The target is a chemotaxis signal transduction protein from Cyanobacteriota, or possibly one domain of it: MRSHVVHEVIILSALSLKKDSPVLAKSFLKFQLAPNVVAMLPARDVQEAVVLATRRVMAMPNMPAALLGLINRRGRVFWVANLVRLLGLPIPDKHSQQYNLIIVQGRSTPLALQVESIDGMVSFSPEAIHPPPNNVSSIILPYLTGCVTHKDETIFILDVESLLQSSVLQTS

The starting design is a 63-residue minibinder: QNYNALDFGTVHPKAKRLHQQYERKVRALNEKYADKRGLGARAAYNRELDGIFEDLVRKARKV

Co-folded model of the target and the binder:
Amino acid sequence: MRSHVVHEVIILSALSLKKDSPVLAKSFLKFQLAPNVVAMLPARDVQEAVVLATRRVMAMPNMPAALLGLINRRGRVFWVANLVRLLGLPIPDKHSQQYNLIIVQGRSTPLALQVESIDGMVSFSPEAIHPPPNNVSSIILPYLTGCVTHKDETIFILDVESLLQSSVLQTS
Amino acid sequence: QNYNALDFGTVHPKAKRLHQQYERKVRALNEKYADKRGLGARAAYNRELDGIFEDLVRKARKV
Repeated sequence: MRSHVVHEVIILSALSLKKDSPVLAKSFLKFQLAPNVVAMLPARDVQEAVVLATRRVMAMPNMPAALLGLINRRGRVFWVANLVRLLGLPIPDKHSQQYNLIIVQGRSTPLALQVESIDGMVSFSPEAIHPPPNNVSSIILPYLTGCVTHKDETIFILDVESLLQSSVLQTS
Repeated sequence: QNYNALDFGTVHPKAKRLHQQYERKVRALNEKYADKRGLGARAAYNRELDGIFEDLVRKARKV
């Protein structure tokens, strides 16, 4: 099979929508982690969202289970992390030939986050952001900056720096 | 600590060296194609880049 048919979709709108302006609403990229587990990241922290064939991710031996492997994006090499596993969530029993990846940039380090599916951009006023409910797992809680509850759906706001510094990614 | 390109690297000097070699090869490839346009040139660039990346991965797997 010739591979010049592109199997990636680039969602550049997340970067375009990060204009500096005095806006009362905050923009987020919303995505699904697992059934009924919904999260989002501040649009400012997202470099790119892309769908790639799973064969593009090159596994490395002796890595933490949450690190799926390496990818090449236009000459830059990124680690790919399974976000469900990083957060200690139950692993879905699904097979796919594609990964949904969100490439995030921390202060010094990028990382590609593999998620179940990408919903798109959403906006909320800062007043809609509330602390995580008391029943949120102690495993997930360190990675949250807050939550938004919208139409009976609680959406976790993830902290990129906490994800990048996770001990789940660092064991040798 | 950077997770970019094989930077498990505070404990693996060979991985850091492989990453530096990779970066040199990518810079050379970018120079080779700096003035080239069109679908043929784009496909050739991507093929060579994929090869350079796959070679990096093969070497890194032995570290």

Nothing here rests on binding measurements; all structures and outcomes are predicted.

The binder meets the target with an N-terminal loop and two helices. On helix 2, Phe53 sits in a largely nonpolar patch of target Met58, Leu70, Ile71, Asn72 and Val77, with Leu49, Val57 and Arg61 extending the contact. On helix 1, Tyr22 lies against target Gly75 and Val77. In the loop, Leu6 touches target Leu70, and Phe8 touches target Trp79.

Each variant is made from the parent sequence, the best design so far, and its mutations carry forward only if it improves on that parent. Residues belong to the binder unless marked as the target's.

## Variant 1

The mutations are Asn4 to Phe, Gln21 to Glu and Ala60 to Leu. Asn4 in the loop and Gln21 on helix 1 have no lasting target contact, while Ala60 on helix 2 grazes target Met60. Computationally, this binder binds favorably compared with the starting design and becomes the parent.

Phe4 and Glu21 remain unengaged, and Leu60 brushes target Met60 and Leu70. The added nonpolar surface may help, but such light contacts do not really explain the gain.

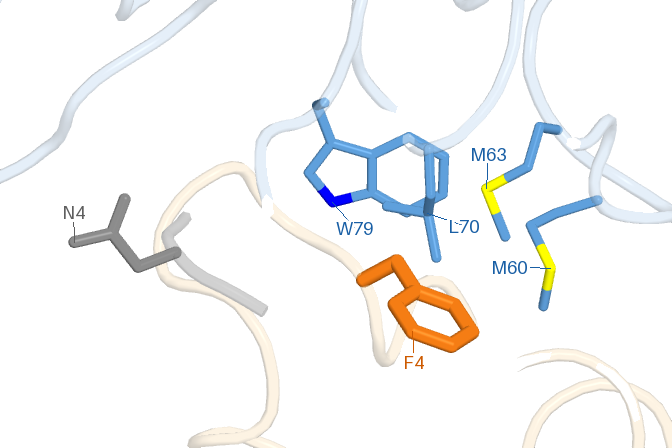
Asn4 to Phe with target Met60, Met63, Leu70 and Trp79, the old binder overlaid on the new pose (old side chain gray, new one orange, target residues blue). Here and below, any dashes link polar atoms that lie close in one sampled model; the text follows the consensus of the predictions, so the two can differ.

## Variant 2

This variant carries Ala5 to Gly, Tyr22 to Asp and Asp50 to Phe. Ala5 grazes target Trp79, Tyr22 hydrogen-bonds to the backbone of target Gly75, and Asp50 on helix 2 forms a salt bridge with target Arg56. The predicted result is a large loss of binding relative to the parent.

No reliable pose emerges. Losing both an aromatic contact and a charge pair is a plausible cause.

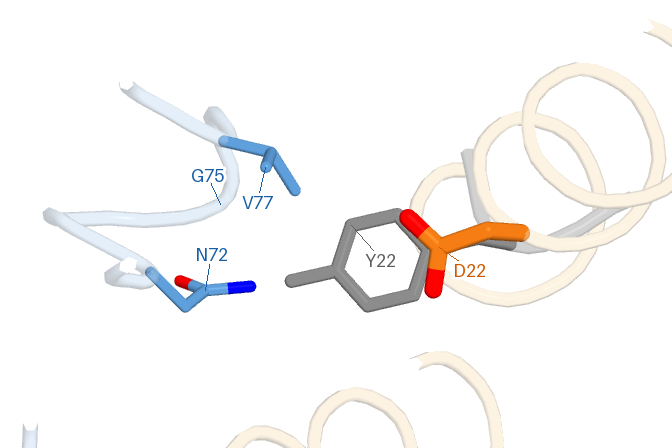
Tyr22 to Asp with target Asn72, Gly75 and Val77.

## Variant 3

The loop is altered by Asn2 to Lys and Phe4 to Asn, a reversion. Asn2 only skims target Met63 and Gln170, and Phe4 has no stable partner. The modelled grip tightens, and this variant becomes the parent, retaining Glu21 and Leu60.

The pose shifts, and the loop engages the target's C-terminal stretch. Lys2 rests on target Thr171, and Asn4 hydrogen-bonds to the backbone of target Leu164. Tyr3 and Ala5 pair backbone to backbone with target Thr171 and Leu169, respectively, and Ala5 also meets target Pro64. This network probably accounts for the gain. Asn4 made no such bond in the starting design, so its role seems to depend on context.

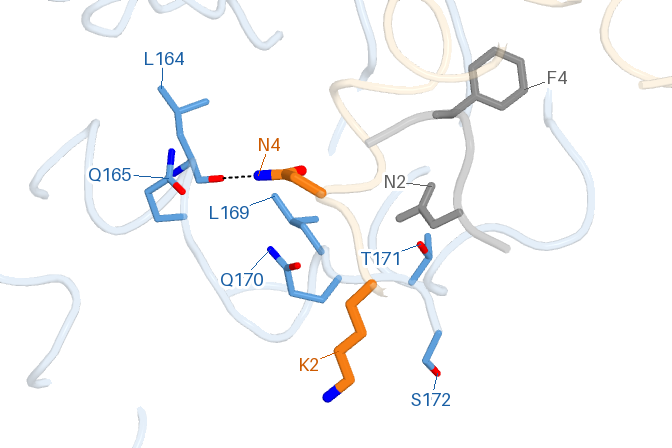
Asn2 to Lys and Phe4 to Asn with target Leu164, Leu169, Gln170 and Thr171, the old binder overlaid on the new pose.

## Variant 4

The mutations are Asp7 to Gln, Leu49 to Ile and Asp50 to His. Asp7 grazes target Thr109, Leu49 lies against target Asn72, Arg74 and Gly75, and Asp50 pairs with target Arg56. As a result of the changes, much predicted affinity is lost.

Ile49 keeps only target Gly75, while Gln7 and His50 find no steady partner. The pose shifts, breaking the loop's bonds to target Leu164 and Leu169. Histidine lacks the negative charge that suits arginine, and the branching of isoleucine may fit less well.

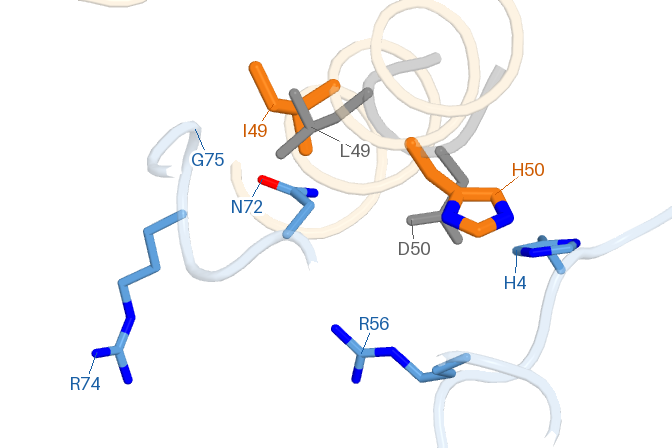
Leu49 to Ile and Asp50 to His with target Arg56, Asn72, Arg74 and Gly75.

## Variant 5

Ala5 to Ser comes with Leu6 to Ile and Val26 to Ile. Ala5 contacts target Pro64 and Leu169, and Val26 on helix 1 skims target Gly75. In this parent, Leu6 occupies a pocket of target Leu67, Trp79, Thr109, Leu111, Leu164 and Leu169. The mutations are predicted to make a much poorer binder.

In a shifted pose, Ser5 loses both of alanine's partners, and Ile6 keeps only target Leu67, Trp79 and Leu111. Ile26 behaves like valine. Since isoleucine and leucine are the same size, the pocket may be sensitive to shape.

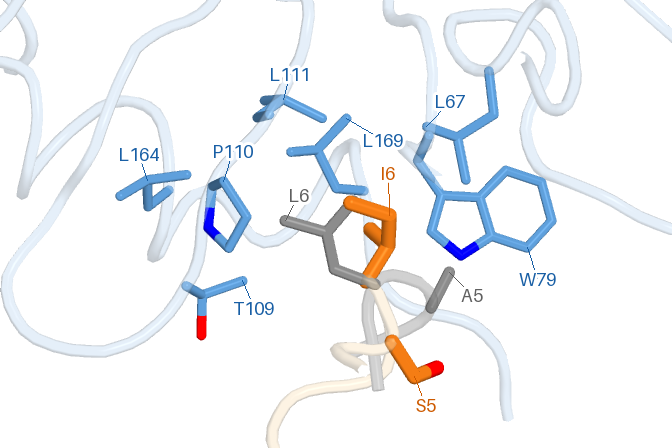
Leu6 to Ile and Ala5 to Ser with target Leu67, Trp79, Leu111, Leu164 and Leu169.

## Variant 6

This variant combines Leu6 to Asn, Phe8 to Leu and Leu49 to Ala. Leu6 fills its pocket, Phe8 rests on target Met63 and Trp79, and Leu49 covers target Asn72, Arg74 and Gly75. Computationally, it binds very unfavorably compared with the parent.

The pose moves. Asn6 hydrogen-bonds to target Thr109 and Leu164 but gives up most of the pocket, Leu8 retains only target Trp79, and Ala49 hardly reaches target Asn72. The new polar bonds apparently cannot replace so much nonpolar packing.

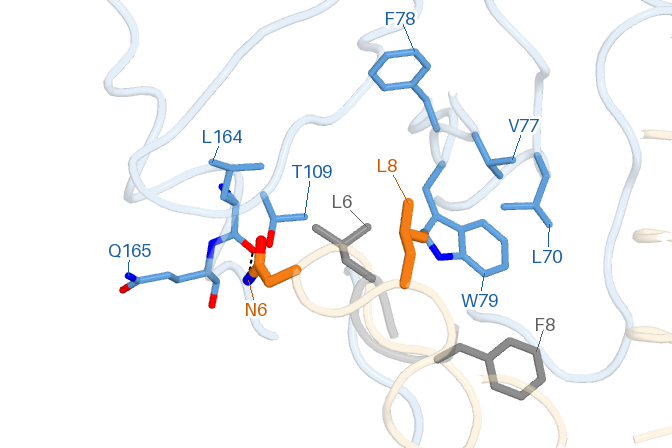
Leu6 to Asn and Phe8 to Leu with target Leu70, Trp79, Thr109 and Leu164.

## Variant 7

The mutations are Tyr3 to Pro and Leu56 to Pro. Tyr3 bonds through its backbone to target Thr171, and Leu56 on helix 2 brushes target Val77. Modelled binding shows a large loss relative to the parent.

The binder docks differently, with Pro3 disengaged and Pro56 against target Met58 and Met60. Proline has no amide hydrogen to donate, so it probably disturbs both the loop pairing and the helix.

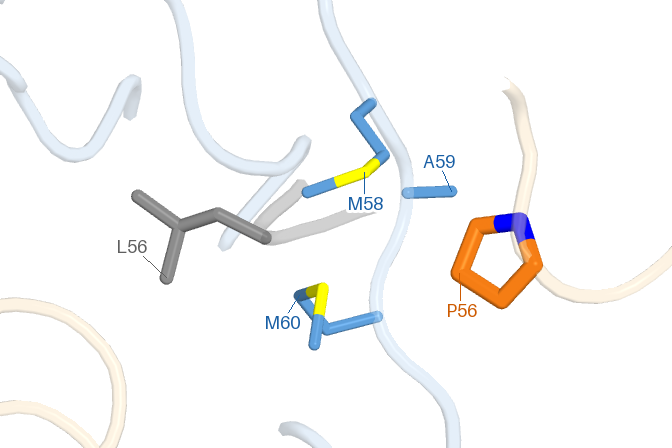
Leu56 to Pro with target Met58, Ala59 and Met60, the old binder overlaid on the new pose.

## Variant 8

Helix 2 is altered by Phe53 to Leu and Arg61 to Ile. Phe53 covers its nonpolar patch, while Arg61 hydrogen-bonds to the backbone of target Ala59 and leans on target Pro61. The predicted grip loosens greatly.

Leu53 no longer reaches target Val77, and Ile61 keeps the packing without the hydrogen bond. Phe8 also leaves target Trp79, and Tyr22 leaves target Gly75. The phenyl ring may help seat these other aromatics, though either mutation could be responsible.

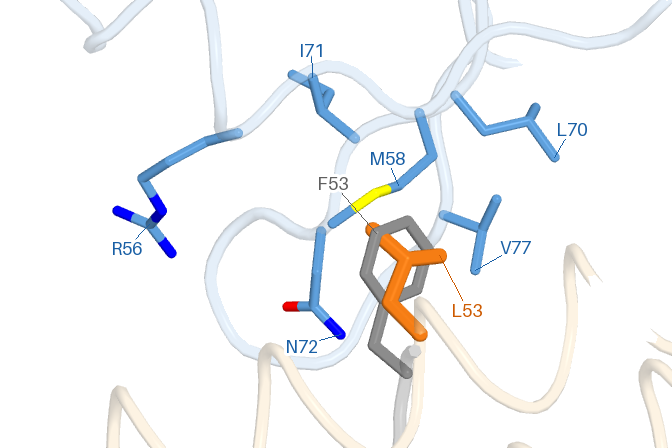
Phe53 to Leu with target Met58, Leu70, Ile71, Asn72 and Val77.

## Variant 9

Phe53 to Trp is paired with Leu60 to Met. Phe53 spans the patch between target Met58 and Val77, and Leu60 now sits against target Met60. With these changes, a great deal of computed affinity is lost.

Both new residues keep the old partners, so their own contacts do not explain the result. However, the pose shifts and the loop loses contacts with target Leu164, Pro64 and Leu67. The bulkier indole may displace the binder.

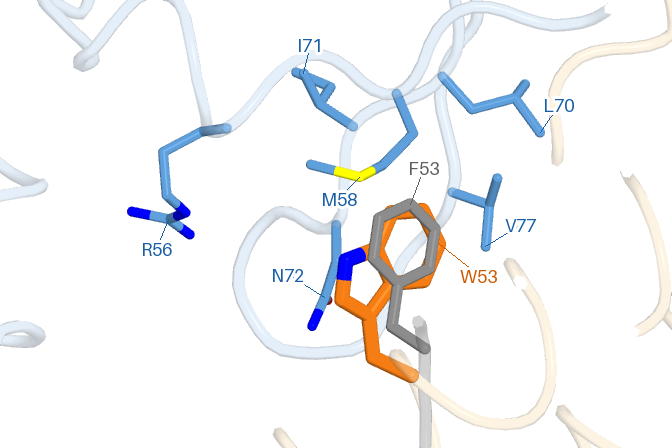
Phe53 to Trp with target Met58, Leu70, Ile71, Asn72 and Val77.

## Variant 10

The mutations are Tyr3 to Ile and Phe53 to Leu. Tyr3 both packs against and hydrogen-bonds to target Thr171, and Phe53 occupies its patch. Relative to the parent, the pair makes a far poorer predicted binder.

Ile3 loses the packing but preserves the backbone bonds. Leu53 loses target Leu70 and Val77. As in variant 8, Phe8 leaves target Trp79 and Tyr22 loses its bond to target Gly75, which points toward the shared Leu53.

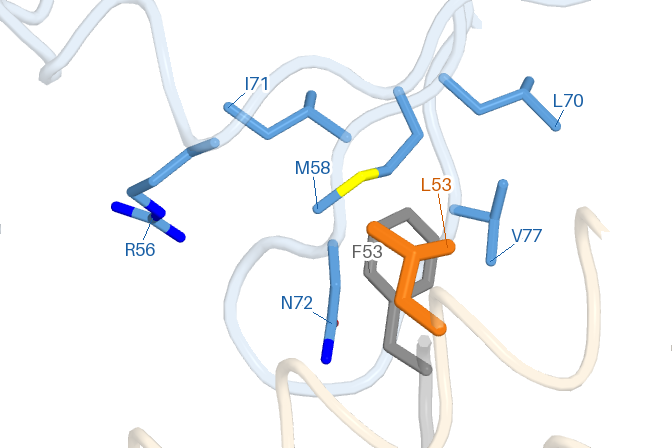
Phe53 to Leu with target Arg56, Met58, Leu70 and Val77.

## Variant 11

This variant carries Lys2 to Gln and Leu6 to Phe. Lys2 lies on target Thr171, and Leu6 is in its pocket. Its computed binding compares very unfavorably with the parent's.

Gln2 only grazes target Thr171, and Phe6 contacts just target Trp79. In the shifted pose, Tyr3 trades its backbone pairing for target Met60, Met63 and Trp79. The ring at position 6 is probably too bulky for the pocket, unseating the loop.

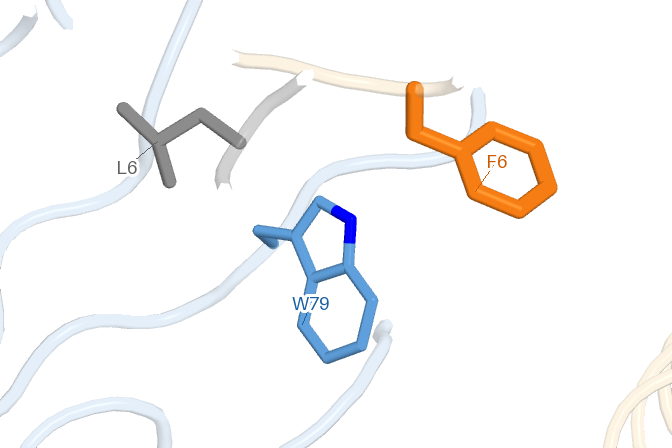
Leu6 to Phe with target Trp79, the old binder overlaid on the new pose.

## Variant 12

The mutations are Leu6 to Asn, Val26 to Ser and Leu60 to Ser. The old residues respectively fill the pocket, skim target Gly75 and rest on target Met60. The predicted result for binding is a large loss against the parent.

The binder cannot be placed with confidence. All three replacements are polar, which probably suits neither the leucine-lined pocket nor the target methionine.

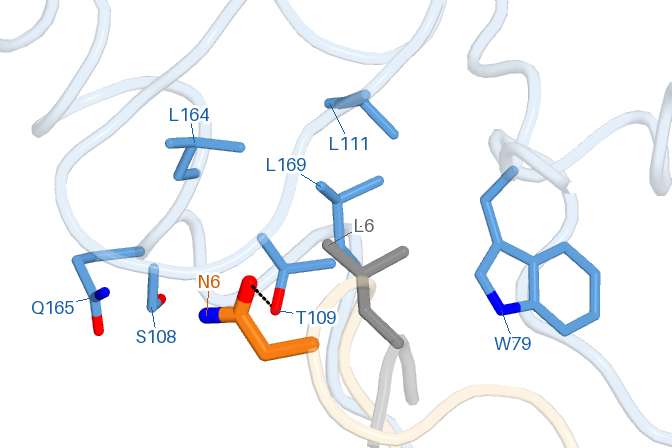
Leu6 to Asn with target Trp79, Thr109, Leu111, Leu164 and Leu169.

## Variant 13

The binder is altered by Leu6 to Met, Phe53 to His and Leu60 to Phe, at the pocket, the nonpolar patch and target Met60, respectively. Its modelled grip is greatly loosened.

There is no dependable pose to inspect. Histidine may be too polar for the patch, and unbranched methionine may fill the pocket less well, but their effects cannot be separated.

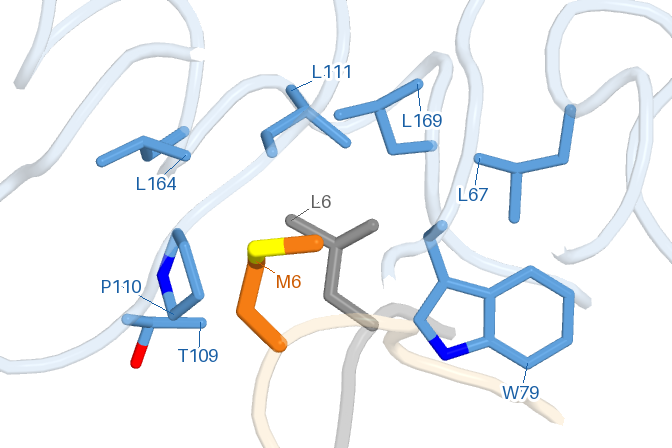
Leu6 to Met with target Leu67, Trp79, Leu111, Leu164 and Leu169.

## Variant 14

The mutations are Tyr22 to Gln, Leu49 to Tyr and Arg61 to His. Tyr22 hydrogen-bonds to target Asn72 and Gly75, Leu49 packs against the same stretch, and Arg61 contacts target Ala59 and Pro61. Predicted affinity falls sharply as a result.

Tyr49 adds hydrogen bonds to target Asn72, Arg74 and Gly75, and His61 keeps arginine's partners. Gln22, however, makes only glancing contacts. The added bonds seemingly do not offset the loss of the Tyr22 ring.

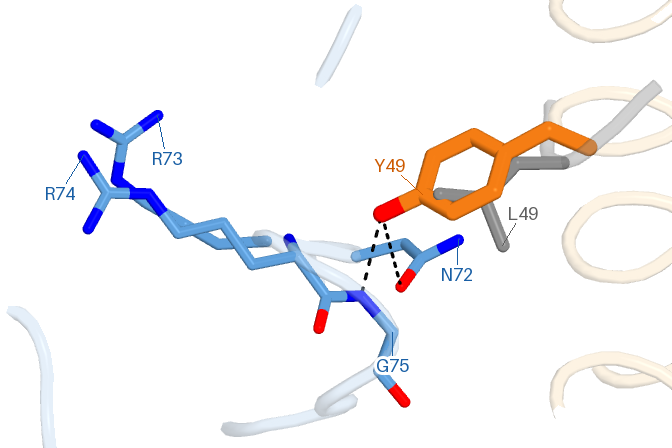
Leu49 to Tyr with target Asn72, Arg73, Arg74 and Gly75.

## Variant 15

Ala5 to Gly accompanies Phe53 to His. Ala5 touches target Pro64 and pairs with target Leu169, while Phe53 sits in its patch. Computationally, this binder binds far less favorably than the parent.

No trustworthy pose is found. Glycine likely makes the loop more flexible, while histidine brings polarity to a largely hydrophobic surface.

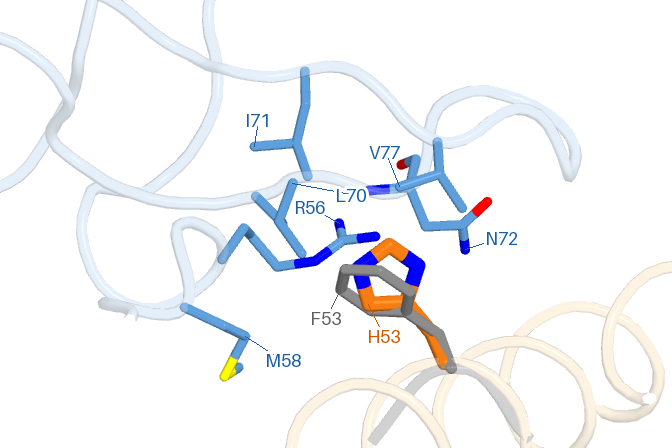
Phe53 to His with target Met58, Leu70 and Val77, the variant overlaid on the earlier design's pose.

## Variant 16

The mutations are Leu49 to Val and Leu60 to Ala. Leu49 lies against target Asn72, Arg74 and Gly75, and Leu60 against target Met60. Computed binding shows a large loss relative to the parent.

Val49 only brushes target Asn72 and Gly75, and Ala60 scarcely reaches target Met60. With no other contact changes evident, the shorter reach of one or both side chains is the likely cause.

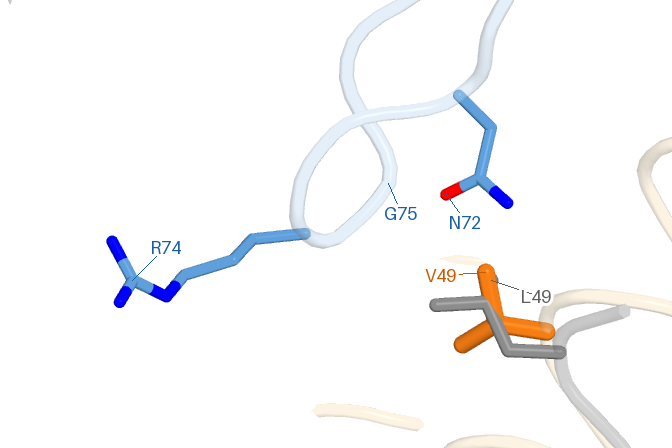
Leu49 to Val with target Asn72, Arg74 and Gly75.

## Variant 17

The binder is altered by Tyr3 to Glu and Phe53 to Leu. Tyr3 pairs with target Thr171, and Phe53 covers its patch. The predicted grip becomes much looser.

The pose is too uncertain to give contacts. A third large loss involving Leu53 strengthens the case against it, although Glu3 may contribute.

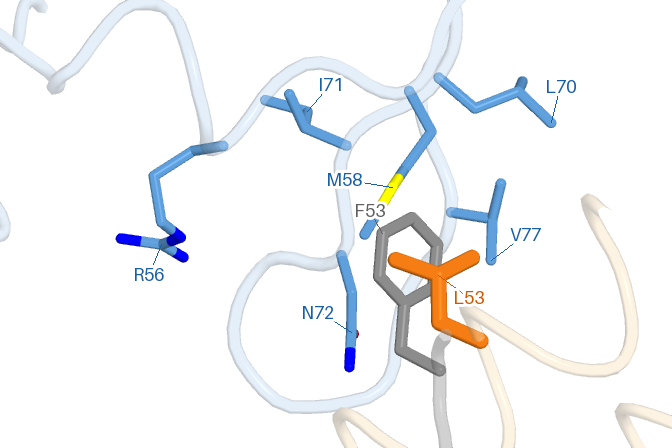
Phe53 to Leu with target Met58, Ile71, Asn72 and Val77.

## Variant 18

This variant combines Tyr22 to His, Leu60 to Tyr and Arg61 to Met. Tyr22 bonds to target Asn72 and Gly75, Leu60 touches target Met60, and Arg61 bonds to target Ala59. With these mutations, much of the expected affinity is lost.

His22 and Met61 keep some packing but no hydrogen bonds, and the Asp50 salt bridge disappears. Tyr60 reaches target Met60 and Leu70, and some packing is gained elsewhere, apparently too little to replace the polar contacts.

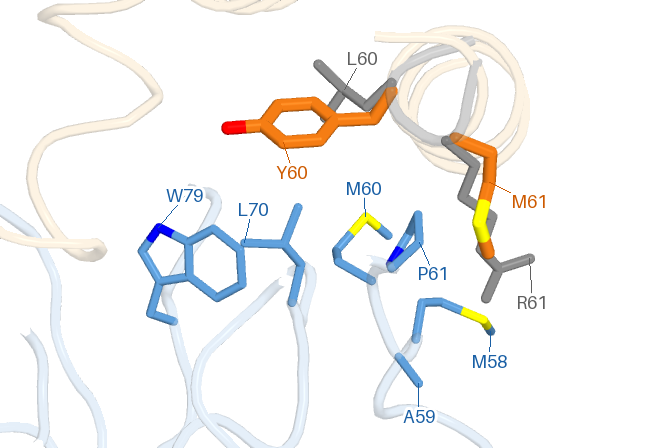
Arg61 to Met and Leu60 to Tyr with target Ala59, Met60, Pro61 and Leu70.

## Variant 19

The mutations are Tyr3 to Ile and Arg27 to Lys. Tyr3 packs and pairs with target Thr171, while Arg27 on helix 1 has no persistent contact. Relative to the parent, they make a roughly equivalent predicted binder, and the parent stays.

Ile3 keeps the backbone bonds, Lys27 remains unengaged, and Lys2 gains target Gln170. Position 3 seems to work mainly through its backbone, which suggests that Leu53 drives the loss in variant 10.

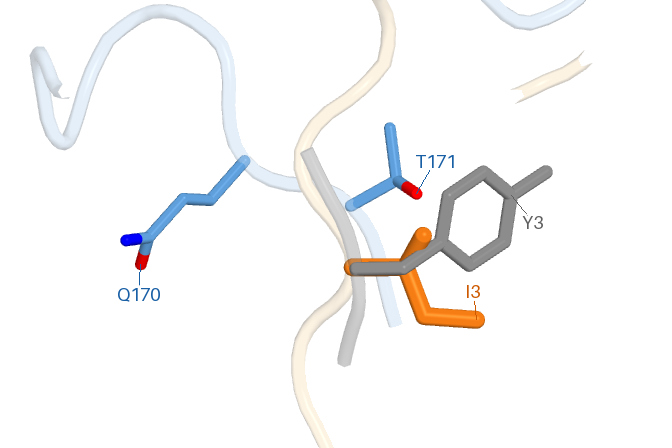
Tyr3 to Ile with target Gln170 and Thr171.

## Final design

The best design overall is variant 3: QKYNALDFGTVHPKAKRLHQEYERKVRALNEKYADKRGLGARAAYNRELDGIFEDLVRKLRKV

It carries Asn2 to Lys, Gln21 to Glu and Ala60 to Leu. It is predicted to bind far better than the starting design, with a confidently modelled interface.

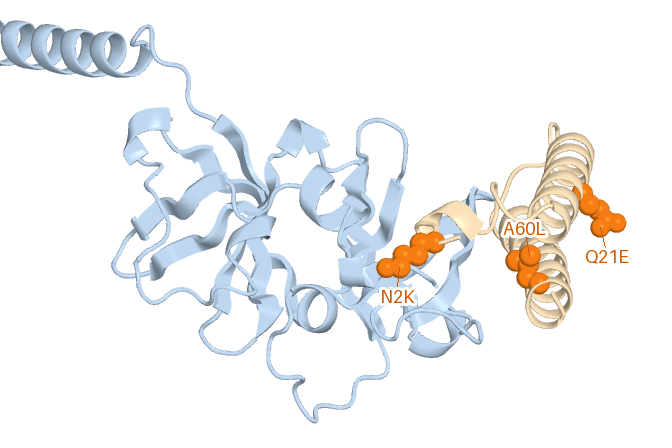
The whole final complex, with the target pale blue, the binder pale orange and side chains that differ from the start as orange spheres.

## What the target wants

Every variant changes several residues, so preferences at single positions are inferences. The predictions favor two hydrophobic anchors of specific shape: leucine at position 6, in the pocket around target Trp79, Leu111 and Leu164, and phenylalanine at position 53, on target Met58, Leu70 and Val77. They also favor a loop whose backbone pairs with target Leu169 and Thr171, supported by Lys2, Asn4 and Ala5, with Phe8 on target Met63 and Trp79. Position 3 accepts tyrosine or isoleucine.

Around the anchors, the predictions favor a hydrogen-bonding tyrosine at 22, leucines at 49 and 60, an acidic residue at 50 facing target Arg56, and a donor such as arginine at 61 for the backbone of target Ala59. They argue against resized or polar anchors, shorter side chains at 49 and 60, proline in the paired loop or helix 2, and new contacts that come at the cost of established ones.